# A helical minibinder against a Nitrospinota peroxidase

A lone tryptophan, the only one in the target sequence, marks a site built from helices and loops on a peroxidase from Nitrospinota. The binder is a 70-residue helical protein. All structures and binding outcomes here are computed predictions, and none is a laboratory measurement.

Target sequence: MKENRMPRIEPVEIDQASPRVKNLYREVENNLGTVPNMIRTMAHAPVVAEAYVSFWNLIGQGVLPATLREQISLYVAESNGCTYCVSAHCAISKASGLRDEEVRDGRLGQSPNAKTNSALKFVGRILETRGKVTTQEVTAVRNAGYTDEEITEIIALVAFVIFSNYFNNATGTVNDFPKAGALATN

Starting binder: MSEEEEREYDRLYYRLAVHAYFRVAIADEEKLEEIKKEVREKLPPEDAERLIEVFEEAFRLFQEEKRKRQ

The predicted pose of the binder on its target:
């Protein structure tokens, strides 16, 4: 059976979108420069698309640097096998100036920067335990130099990325970002 | 610079860089020059020129991809 590029839920096209959805698409284009297929698919339920965009904008106003947020997003997406999300965050990371090796390290959940690496190890534990990390694990990331505010944002960001991973995996969102290279070793 | 000022700049840089990059993906040469001008107007010269280098490399790669699909 040949793989089909048809998603399980079709995107809402702008020329057929309600005024509410058109306004959302305009906001997303203003902020990102494009309207991704994920947003166009979420737009079947406008409050879902609006919630996603709002969370994205608010977390971007937080205390975590953009590079760390992208590295966390890459790791979570890779771990959940969301090829759409990996491709999106690879593109966003490159756009923001991350080098290829920094992108690769993020996808692998590692960093040569010890503080960043500690955050990524903590993210890995959140993923493995489905949030049930130990007191010692929280203490370790705190001792690496993260404040409780930063740790709170890390935890929230992990869940937020999972939301998009699950949505895109469940709906079969067709990739509209430059395709990410494979990490497989041969 | 304070931590908050660094965060504010990080947010500005990130938003502008990502927005411009995805517009480069669908740009022709004329549009690319417009995008470069916008970046130079909005960022300090050192940062603007670093981003422009990223955009020019990206543009070259996007044009190569377009040719392969034609």
């Amino acid at each position: 059976m040949k793989e089909n590029r048809m998603p399980r839920i079709e995107p809402v096209e702008i020329d057929q979108a309600s005024p509410r959805v058109k306004n959302l698409y305009r906001e997303v284009e203003n902020n990102l420069g494009t309207v991704p297929n994920m947003i166009r698919t979420m737009a079947h339920a406008p409050v879902v698309a609006e919630a996603y965009v709002s969370f994205w904008n608010l977390i971007g106003q937080g205390v975590l640097p953009a590079t760390l947020r992208e590295q966390i997003s890459l790791y979570v997406a890779e771990s959940n096998g969301c090829t759409y999300c990996v491709s999106a965050h690879c593109a966003i990371s490159k756009a923001s100036g991350l080098r290829d090796e920094e992108v690769r390290d993020g996808r692998l959940g590692q960093s040569p920067n010890a503080k960043t690496n500690s955050a990524l190890k903590f993210v890995g534990r959140i993923l493995e335990t489905r949030g049930k990390v130990t007191t010692q694990e929280v203490t370790a990331v705190r001792n690496a130099g993260y404040t409780d505010e930063e740790i709170t944002e890390i935890i929230a960001l992990v869940a937020f990325v999972i939301f998009s991973n699950y949505f895109n995996n469940a709906t079969g969102t067709v990739n509209d970002f430059p395709k990410a290279g494979a990490l497989a070793t041969n | 610079m304070s931590e908050e000022e660094e965060r504010e700049y990080d947010r500005l840089y990130y938003r502008l860089a990502v927005h411009a990059y995805f517009r480069v993906a669908i740009a022709d040469e004329e549009k690319l020059e417009e995008i470069k001008k916008e970046v130079r107007e909005k960022l300090p010269p050192e940062d603007a020129e670093r981003l422009i280098e990223v955009f020019e490399e990206a543009f070259r790669l996007f044009q190569e991809e377009k040719r392969k699909r034609q």

That tryptophan is target Trp56, and the site also offers nonpolar side chains such as Leu32, Ile92 and Phe177. Each round applies one or two swaps to the baseline, the best binder so far.

## The face of binder helix 1

Round 1 combines p.Arg7Met and p.Ala17Asp, and underperforms the starting design by a wide margin in silico. Binder Arg7 originally rests against target Val63, while Ala17 grazes target Ala95 and Ser96. Aspartate may bring a charge too close to this uncharged surface, but the variant cannot be placed reliably, so its contacts are unknown. The starting design remains the baseline.

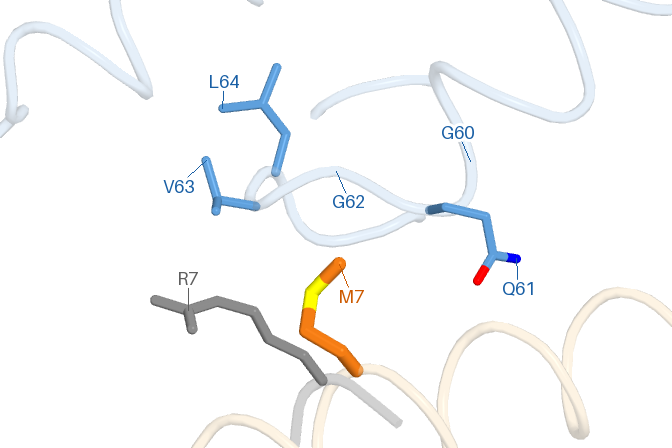
The p.Arg7Met swap, laid onto the earlier design's pose, with the old side chain gray, the new one orange and target residues Gly60 to Leu64 blue. The close-ups each come from a single predicted structure, whose polar contacts are dashed; a bond that most other predictions lack is treated as absent in the text.

Round 2, with p.Val18Lys and p.Tyr21Trp, is predicted to destabilize the complex severely. In the baseline, these mid-helix positions lie against target Ile92 and Ala95, respectively. No dependable binding geometry emerges for the variant. A charge beside isoleucine and a bulkier ring beside alanine are both plausible liabilities, and the pair is dropped.

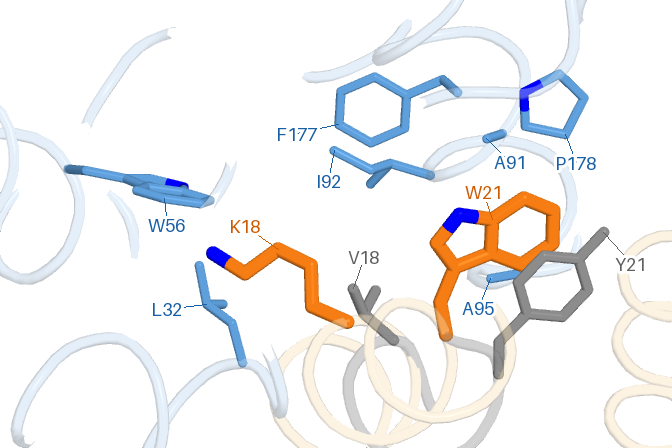
The p.Val18Lys and p.Tyr21Trp swaps among target Trp56, Ile92, Ala95 and Phe177.

Round 3 introduces p.Arg7Tyr and p.Val54Tyr, which together underperform heavily in silico. The first replaces the arginine lying on target Val63. The second puts a large ring on binder helix 3, where valine only skims target Lys94. Crowding is possible, though the modelled arrangement is too uncertain to show it. Neither swap is kept.

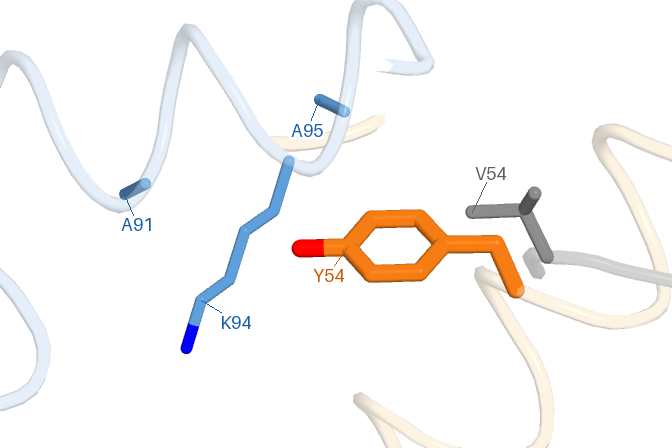
The p.Val54Tyr swap beside target Ala91, Lys94 and Ala95.

In round 4, p.Asp10Ile and p.Arg15Asn bring a large predicted destabilization. Binder Asp10 starts out hydrogen-bonded to the backbone of target Ala66, and binder Arg15 to target Asn31. An isoleucine side chain cannot form such a bond, and asparagine has much less reach than arginine. Either loss might explain why the variant finds no trustworthy placement, and the baseline stands.

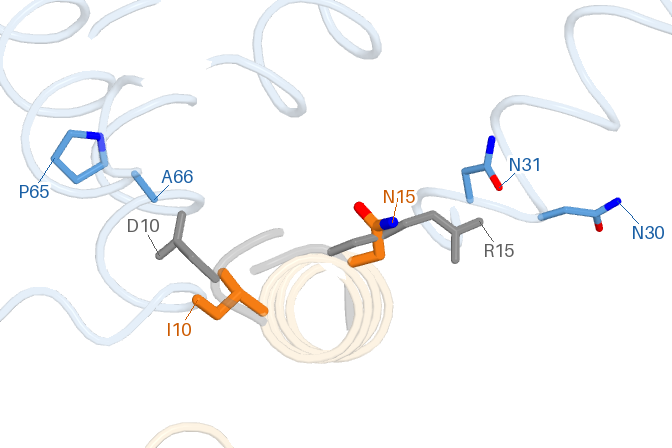
The p.Asp10Ile and p.Arg15Asn swaps with target Asn30, Asn31, Pro65 and Ala66.

Round 5 pairs p.Arg11Leu with p.Phe22Tyr and greatly underperforms in silico. Binder Arg11 donates hydrogen bonds to the backbone of target Gly60, Gln61 and Gly62, which leucine cannot do. Binder Phe22 nestles among target Leu32, Thr34, Ala91, Ile92 and Phe177, where an added hydroxyl could be costly to bury. The variant's position is unresolved, and both swaps are discarded.

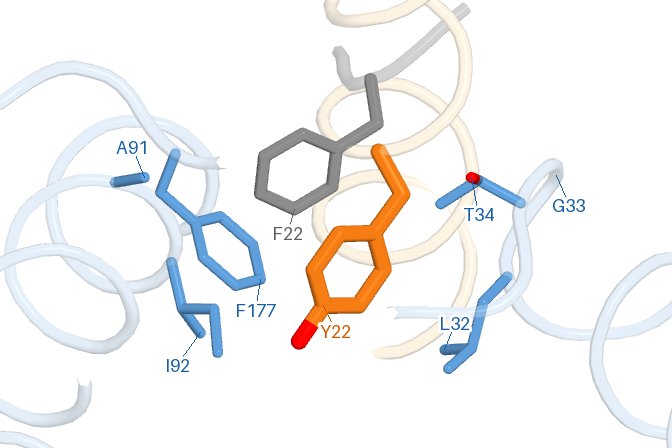
The p.Phe22Tyr swap surrounded by target Leu32, Thr34, Ile92 and Phe177.

## Around target Asn30 to Thr34

Round 6 makes p.Tyr13Phe and p.His19Lys, and outperforms the baseline in silico. Binder position 13 sheds its hydroxyl and still only brushes target Ser96. Lys19 keeps the histidine's hydrogen bond to the backbone of target Asn30, while its packing shifts from target Asn31, Leu32 and Gly33 to Asn30, Asn31 and Leu32. A flexible chain may follow this helix end better, although neither swap is tested alone. Both enter the baseline.

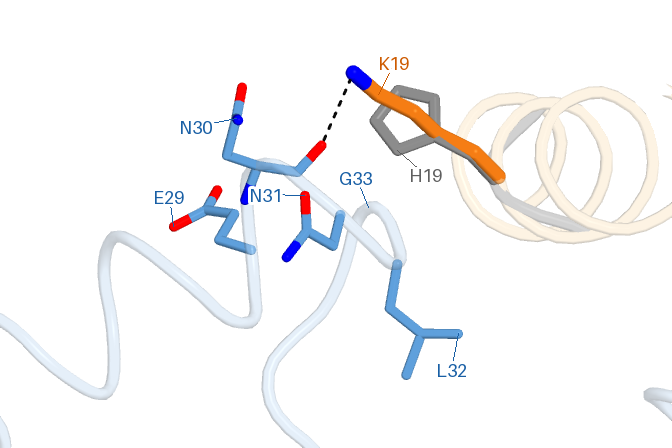
The p.His19Lys swap alongside target Glu29 to Gly33.

Round 7 brings p.Phe22His together with p.Val39Ala, and the complex is predicted to be strongly destabilized. Histidine retains target Leu32, Thr34 and Phe177 but loses Ile92. Binder Tyr14 leaves target Ser96, while binder Ala17 and Val54 reach target Ala95. Position 39, on binder helix 2, has no lasting target contact in either form, so any cost there may come through the binder's own fold. The pair is set aside.

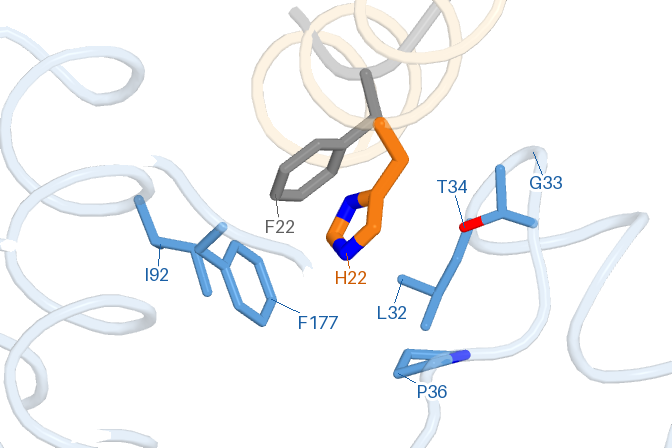
The p.Phe22His swap facing target Leu32, Thr34, Ile92 and Phe177.

In round 8, p.Phe22His comes with p.Ile26Val, and the variant underperforms in silico. His22 now holds only target Thr34 and Phe177, giving up Leu32 and Ile92, and binder Val26 just reaches target Thr34. Binder Arg15 gains a hydrogen bond to target Asn57, but Arg7 and Tyr14 lose packing on target Val63 and Ser96. Looser nonpolar packing may outweigh the gains, and the baseline is unchanged.

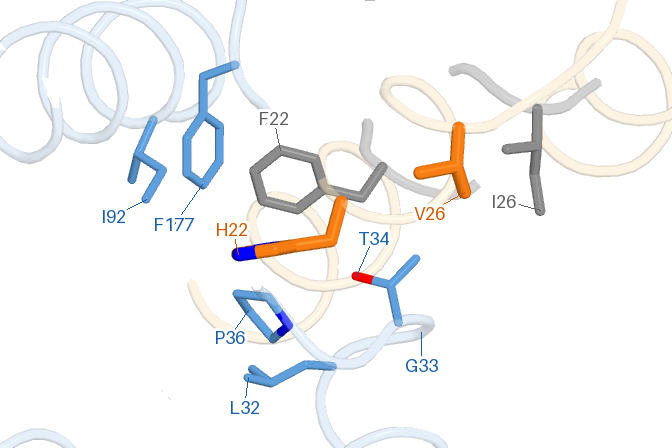
The p.Phe22His and p.Ile26Val swaps near target Leu32, Thr34, Pro36 and Phe177.

Round 9 tests p.Lys19Gln with p.Ala20Leu, a pair predicted to destabilize the complex. Glutamine preserves the hydrogen bond to the backbone of target Asn30 and the contacts with Asn31 and Leu32, but no longer lies along Asn30 itself. Binder position 20 has no persistent target contact either way. This small difference does not clearly explain the result, and neither swap is retained.

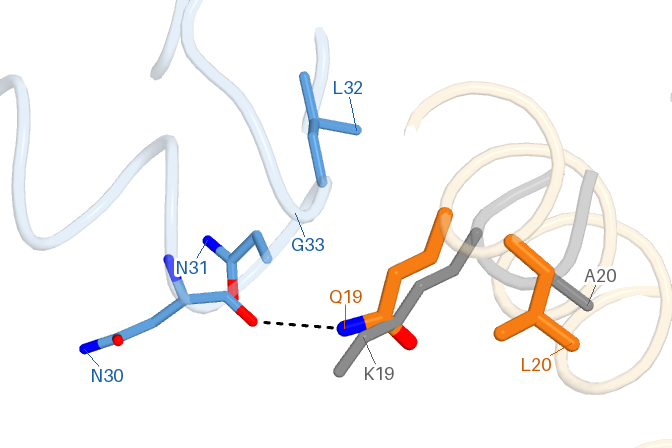
The p.Lys19Gln and p.Ala20Leu swaps with target Asn30 to Gly33.

Round 10 joins p.Phe22His to p.Phe55Leu and is predicted to stabilize the complex. His22 keeps target Leu32 and Phe177 but releases Thr34 and Ile92, and position 55 on binder helix 3 loses its faint touch on target Ala95. Elsewhere, binder Ala17, Tyr21 and Ile26 gain target Ala95, Pro178 and Thr34, respectively, while contacts with target Val63 and Ser96 lapse. Given rounds 7 and 8, histidine's value appears to depend on its partner, and the smaller Leu55 may let the helices settle differently. Both swaps are carried forward.

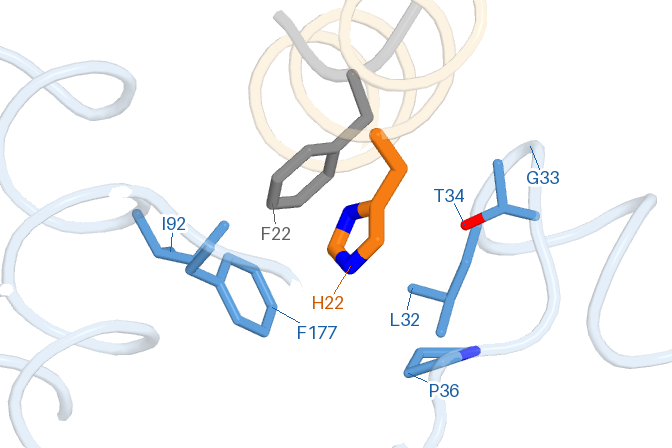
The p.Phe22His swap with target Leu32, Thr34, Ile92 and Phe177.

## The surface around target Trp56, Ile92 and Phe177

With p.Asp10Arg and p.Val18Leu, round 11 sharply underperforms the new baseline in silico. Leu18 extends beyond target Ile92 to reach Leu32 and Trp56 as well. However, Arg10 forfeits the hydrogen bond to the backbone of target Ala66 without finding another partner, and binder Ile26 slips off target Thr34. The lost bond or crowding by leucine could be responsible. Both swaps are dropped.

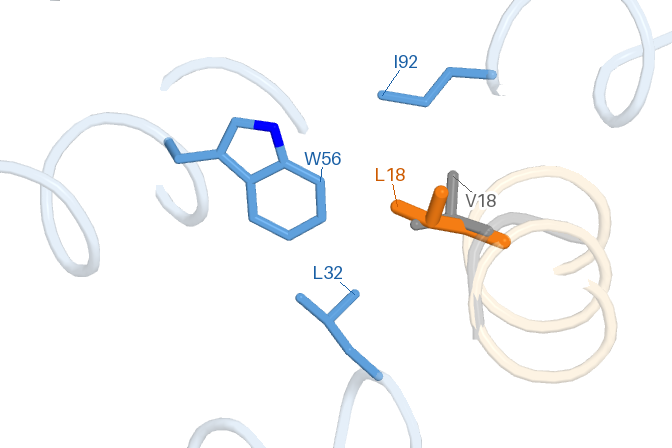
The p.Val18Leu swap among target Leu32, Trp56 and Ile92.

Round 12 applies p.Tyr21Ile alone and outperforms the baseline in silico. Tyrosine meets target Ala91, Ala95 and Pro178, whereas isoleucine keeps the alanines and trades Pro178 for Ile92 and Phe177. Binder His22 regains target Ile92, Ala25 reaches target Phe177, and Arg11 bonds to the backbone of target Gly60, although binder Leu61 leaves target Pro178. A compact, branched side chain seems to seat helix 1 more snugly on this nonpolar patch. Ile21 joins the baseline.

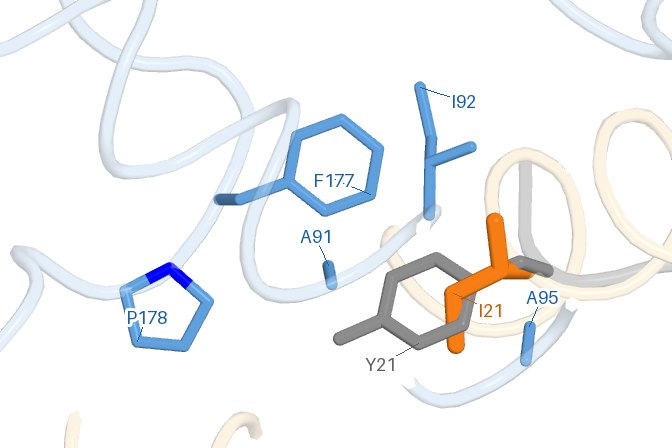
The p.Tyr21Ile swap against target Ala91, Ile92, Ala95, Phe177 and Pro178.

Round 13, the single swap p.Arg15Ser, performs about level with the baseline in silico. By now binder Arg15 lies on target Trp56 and hydrogen-bonds to Asn57, and serine does neither. The bonds from binder Asp10 and Arg11 to the backbone of target Ala66 and Gly60 also disappear. These interactions apparently add little net benefit here, perhaps because water can replace exposed hydrogen bonds. The baseline keeps Arg15.

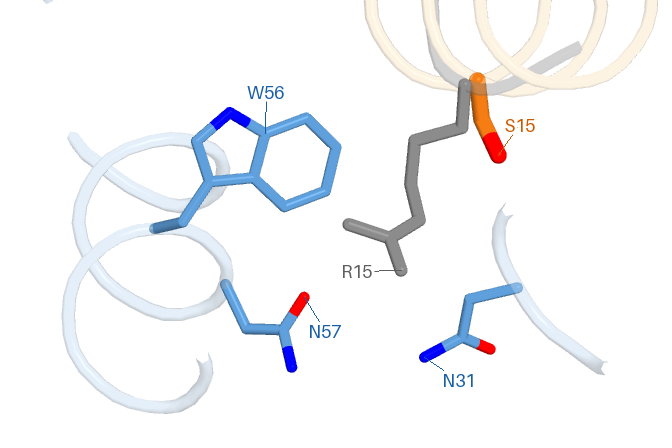
The p.Arg15Ser swap near target Asn31, Trp56 and Asn57.

In round 14, p.His22Leu on its own is predicted to destabilize the complex. Leucine keeps target Leu32 and Phe177 and adds Thr34 and Pro36, but lets go of Ile92. Binder Ile21 also loses target Ile92 and Ala95, even as binder Val18, Leu61 and Phe62 gain contacts. Leucine may draw this turn of the helix away from its seat, so that greater hydrophobicity does not pay. His22 stays.

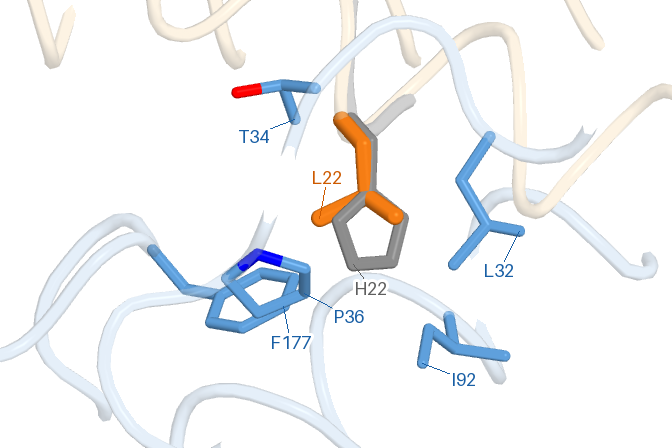
The p.His22Leu swap amid target Leu32, Thr34, Pro36, Ile92 and Phe177.

## The stretch from target Gly60 to Glu70

Round 15 combines p.Tyr14Glu and p.Phe62Gly, leaving predicted stability essentially unchanged. Binder Tyr14 rests on target Ala66, Glu70 and Ile92 and hydrogen-bonds to Glu70. Glutamate keeps Ala66 and forms a salt bridge with target Arg69. On helix 3, glycine surrenders nearly all of the phenylalanine's contact with target Phe177 and Pro178, but binder Leu61 meets Pro178 and Glu65 bonds to the backbone of target Lys179. Hydrogen bonds to target Asn57, Gly60 and Ala66 are lost. Gains and losses may roughly cancel, and the baseline is retained.

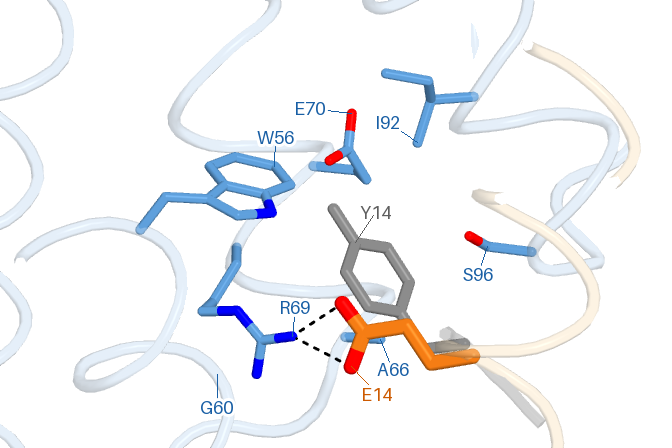
The p.Tyr14Glu swap beside target Ala66, Arg69, Glu70 and Ile92.

Round 16 introduces p.Arg11Leu and p.Val54Ser, and underperforms in silico. Leu11 merely leans on target Gly60, in place of arginine's hydrogen bonds to the backbone from Gly60 to Gly62. Ser54 stays against target Ala95 and exchanges packing on Lys94 for a bond to its backbone. Binder Asp10 also loses its bond to target Ala66, and His22 its contact with target Ile92. Removing Arg11 is a plausible cause, as in round 5, but neither round isolates it. The swaps are not kept.

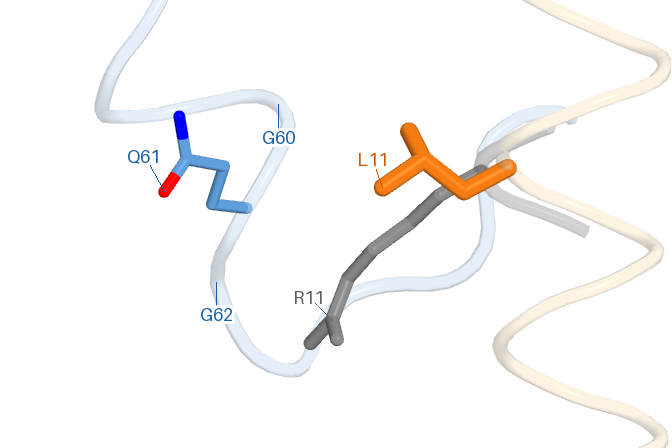
The p.Arg11Leu swap next to target Gly60, Gln61 and Gly62.

## The interface as a whole

The best design is the round 12 variant, which carries p.Tyr13Phe, p.His19Lys, p.Tyr21Ile, p.Phe22His and p.Phe55Leu. It far outperforms the starting binder in silico, and its interface is modelled with confidence.

Final binder: MSEEEEREYDRLFYRLAVKAIHRVAIADEEKLEEIKKEVREKLPPEDAERLIEVLEEAFRLFQEEKRKRQ

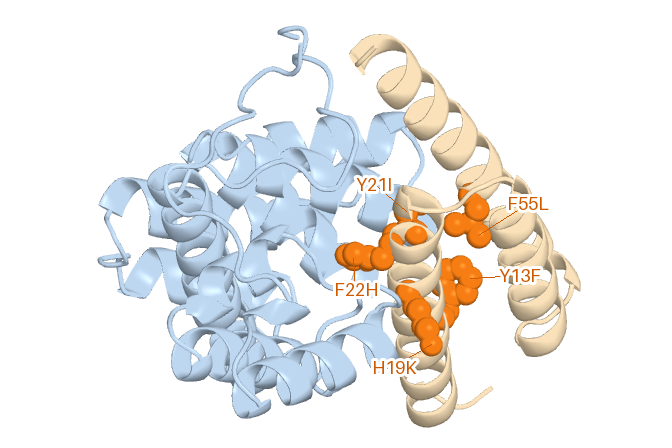
The whole final complex, with the target pale blue, the binder pale orange and side chains that differ from the start as orange spheres.

The predictions favor a helix that fits compact nonpolar side chains against target Trp56, Ala91, Ile92, Ala95 and Phe177. Binder Ile21 has the clearest support, with Ala17 and Val18 nearby, and variants placing a charge at either of those neighbors fare poorly. Binder position 22 favors histidine over leucine, though histidine improves on phenylalanine only in the company of Leu55. From helix 3, Leu51, Val54 and Phe62 add packing at the edge.

Around this center, the favored designs offer polar side chains to the target backbone: binder Lys19 to target Asn30, Arg11 to target Gly60 through Gly62, and Asp10 to target Ala66. Variants replacing these residues all underperform in silico, although always with a second swap present. Binder Arg15 appears dispensable, and Tyr14 and Phe62 can be replaced together at little predicted cost. The predictions argue against making the backbone-binding side chains nonpolar, and against choosing a residue merely because it touches more of the target, as leucine does at binder positions 18 and 22.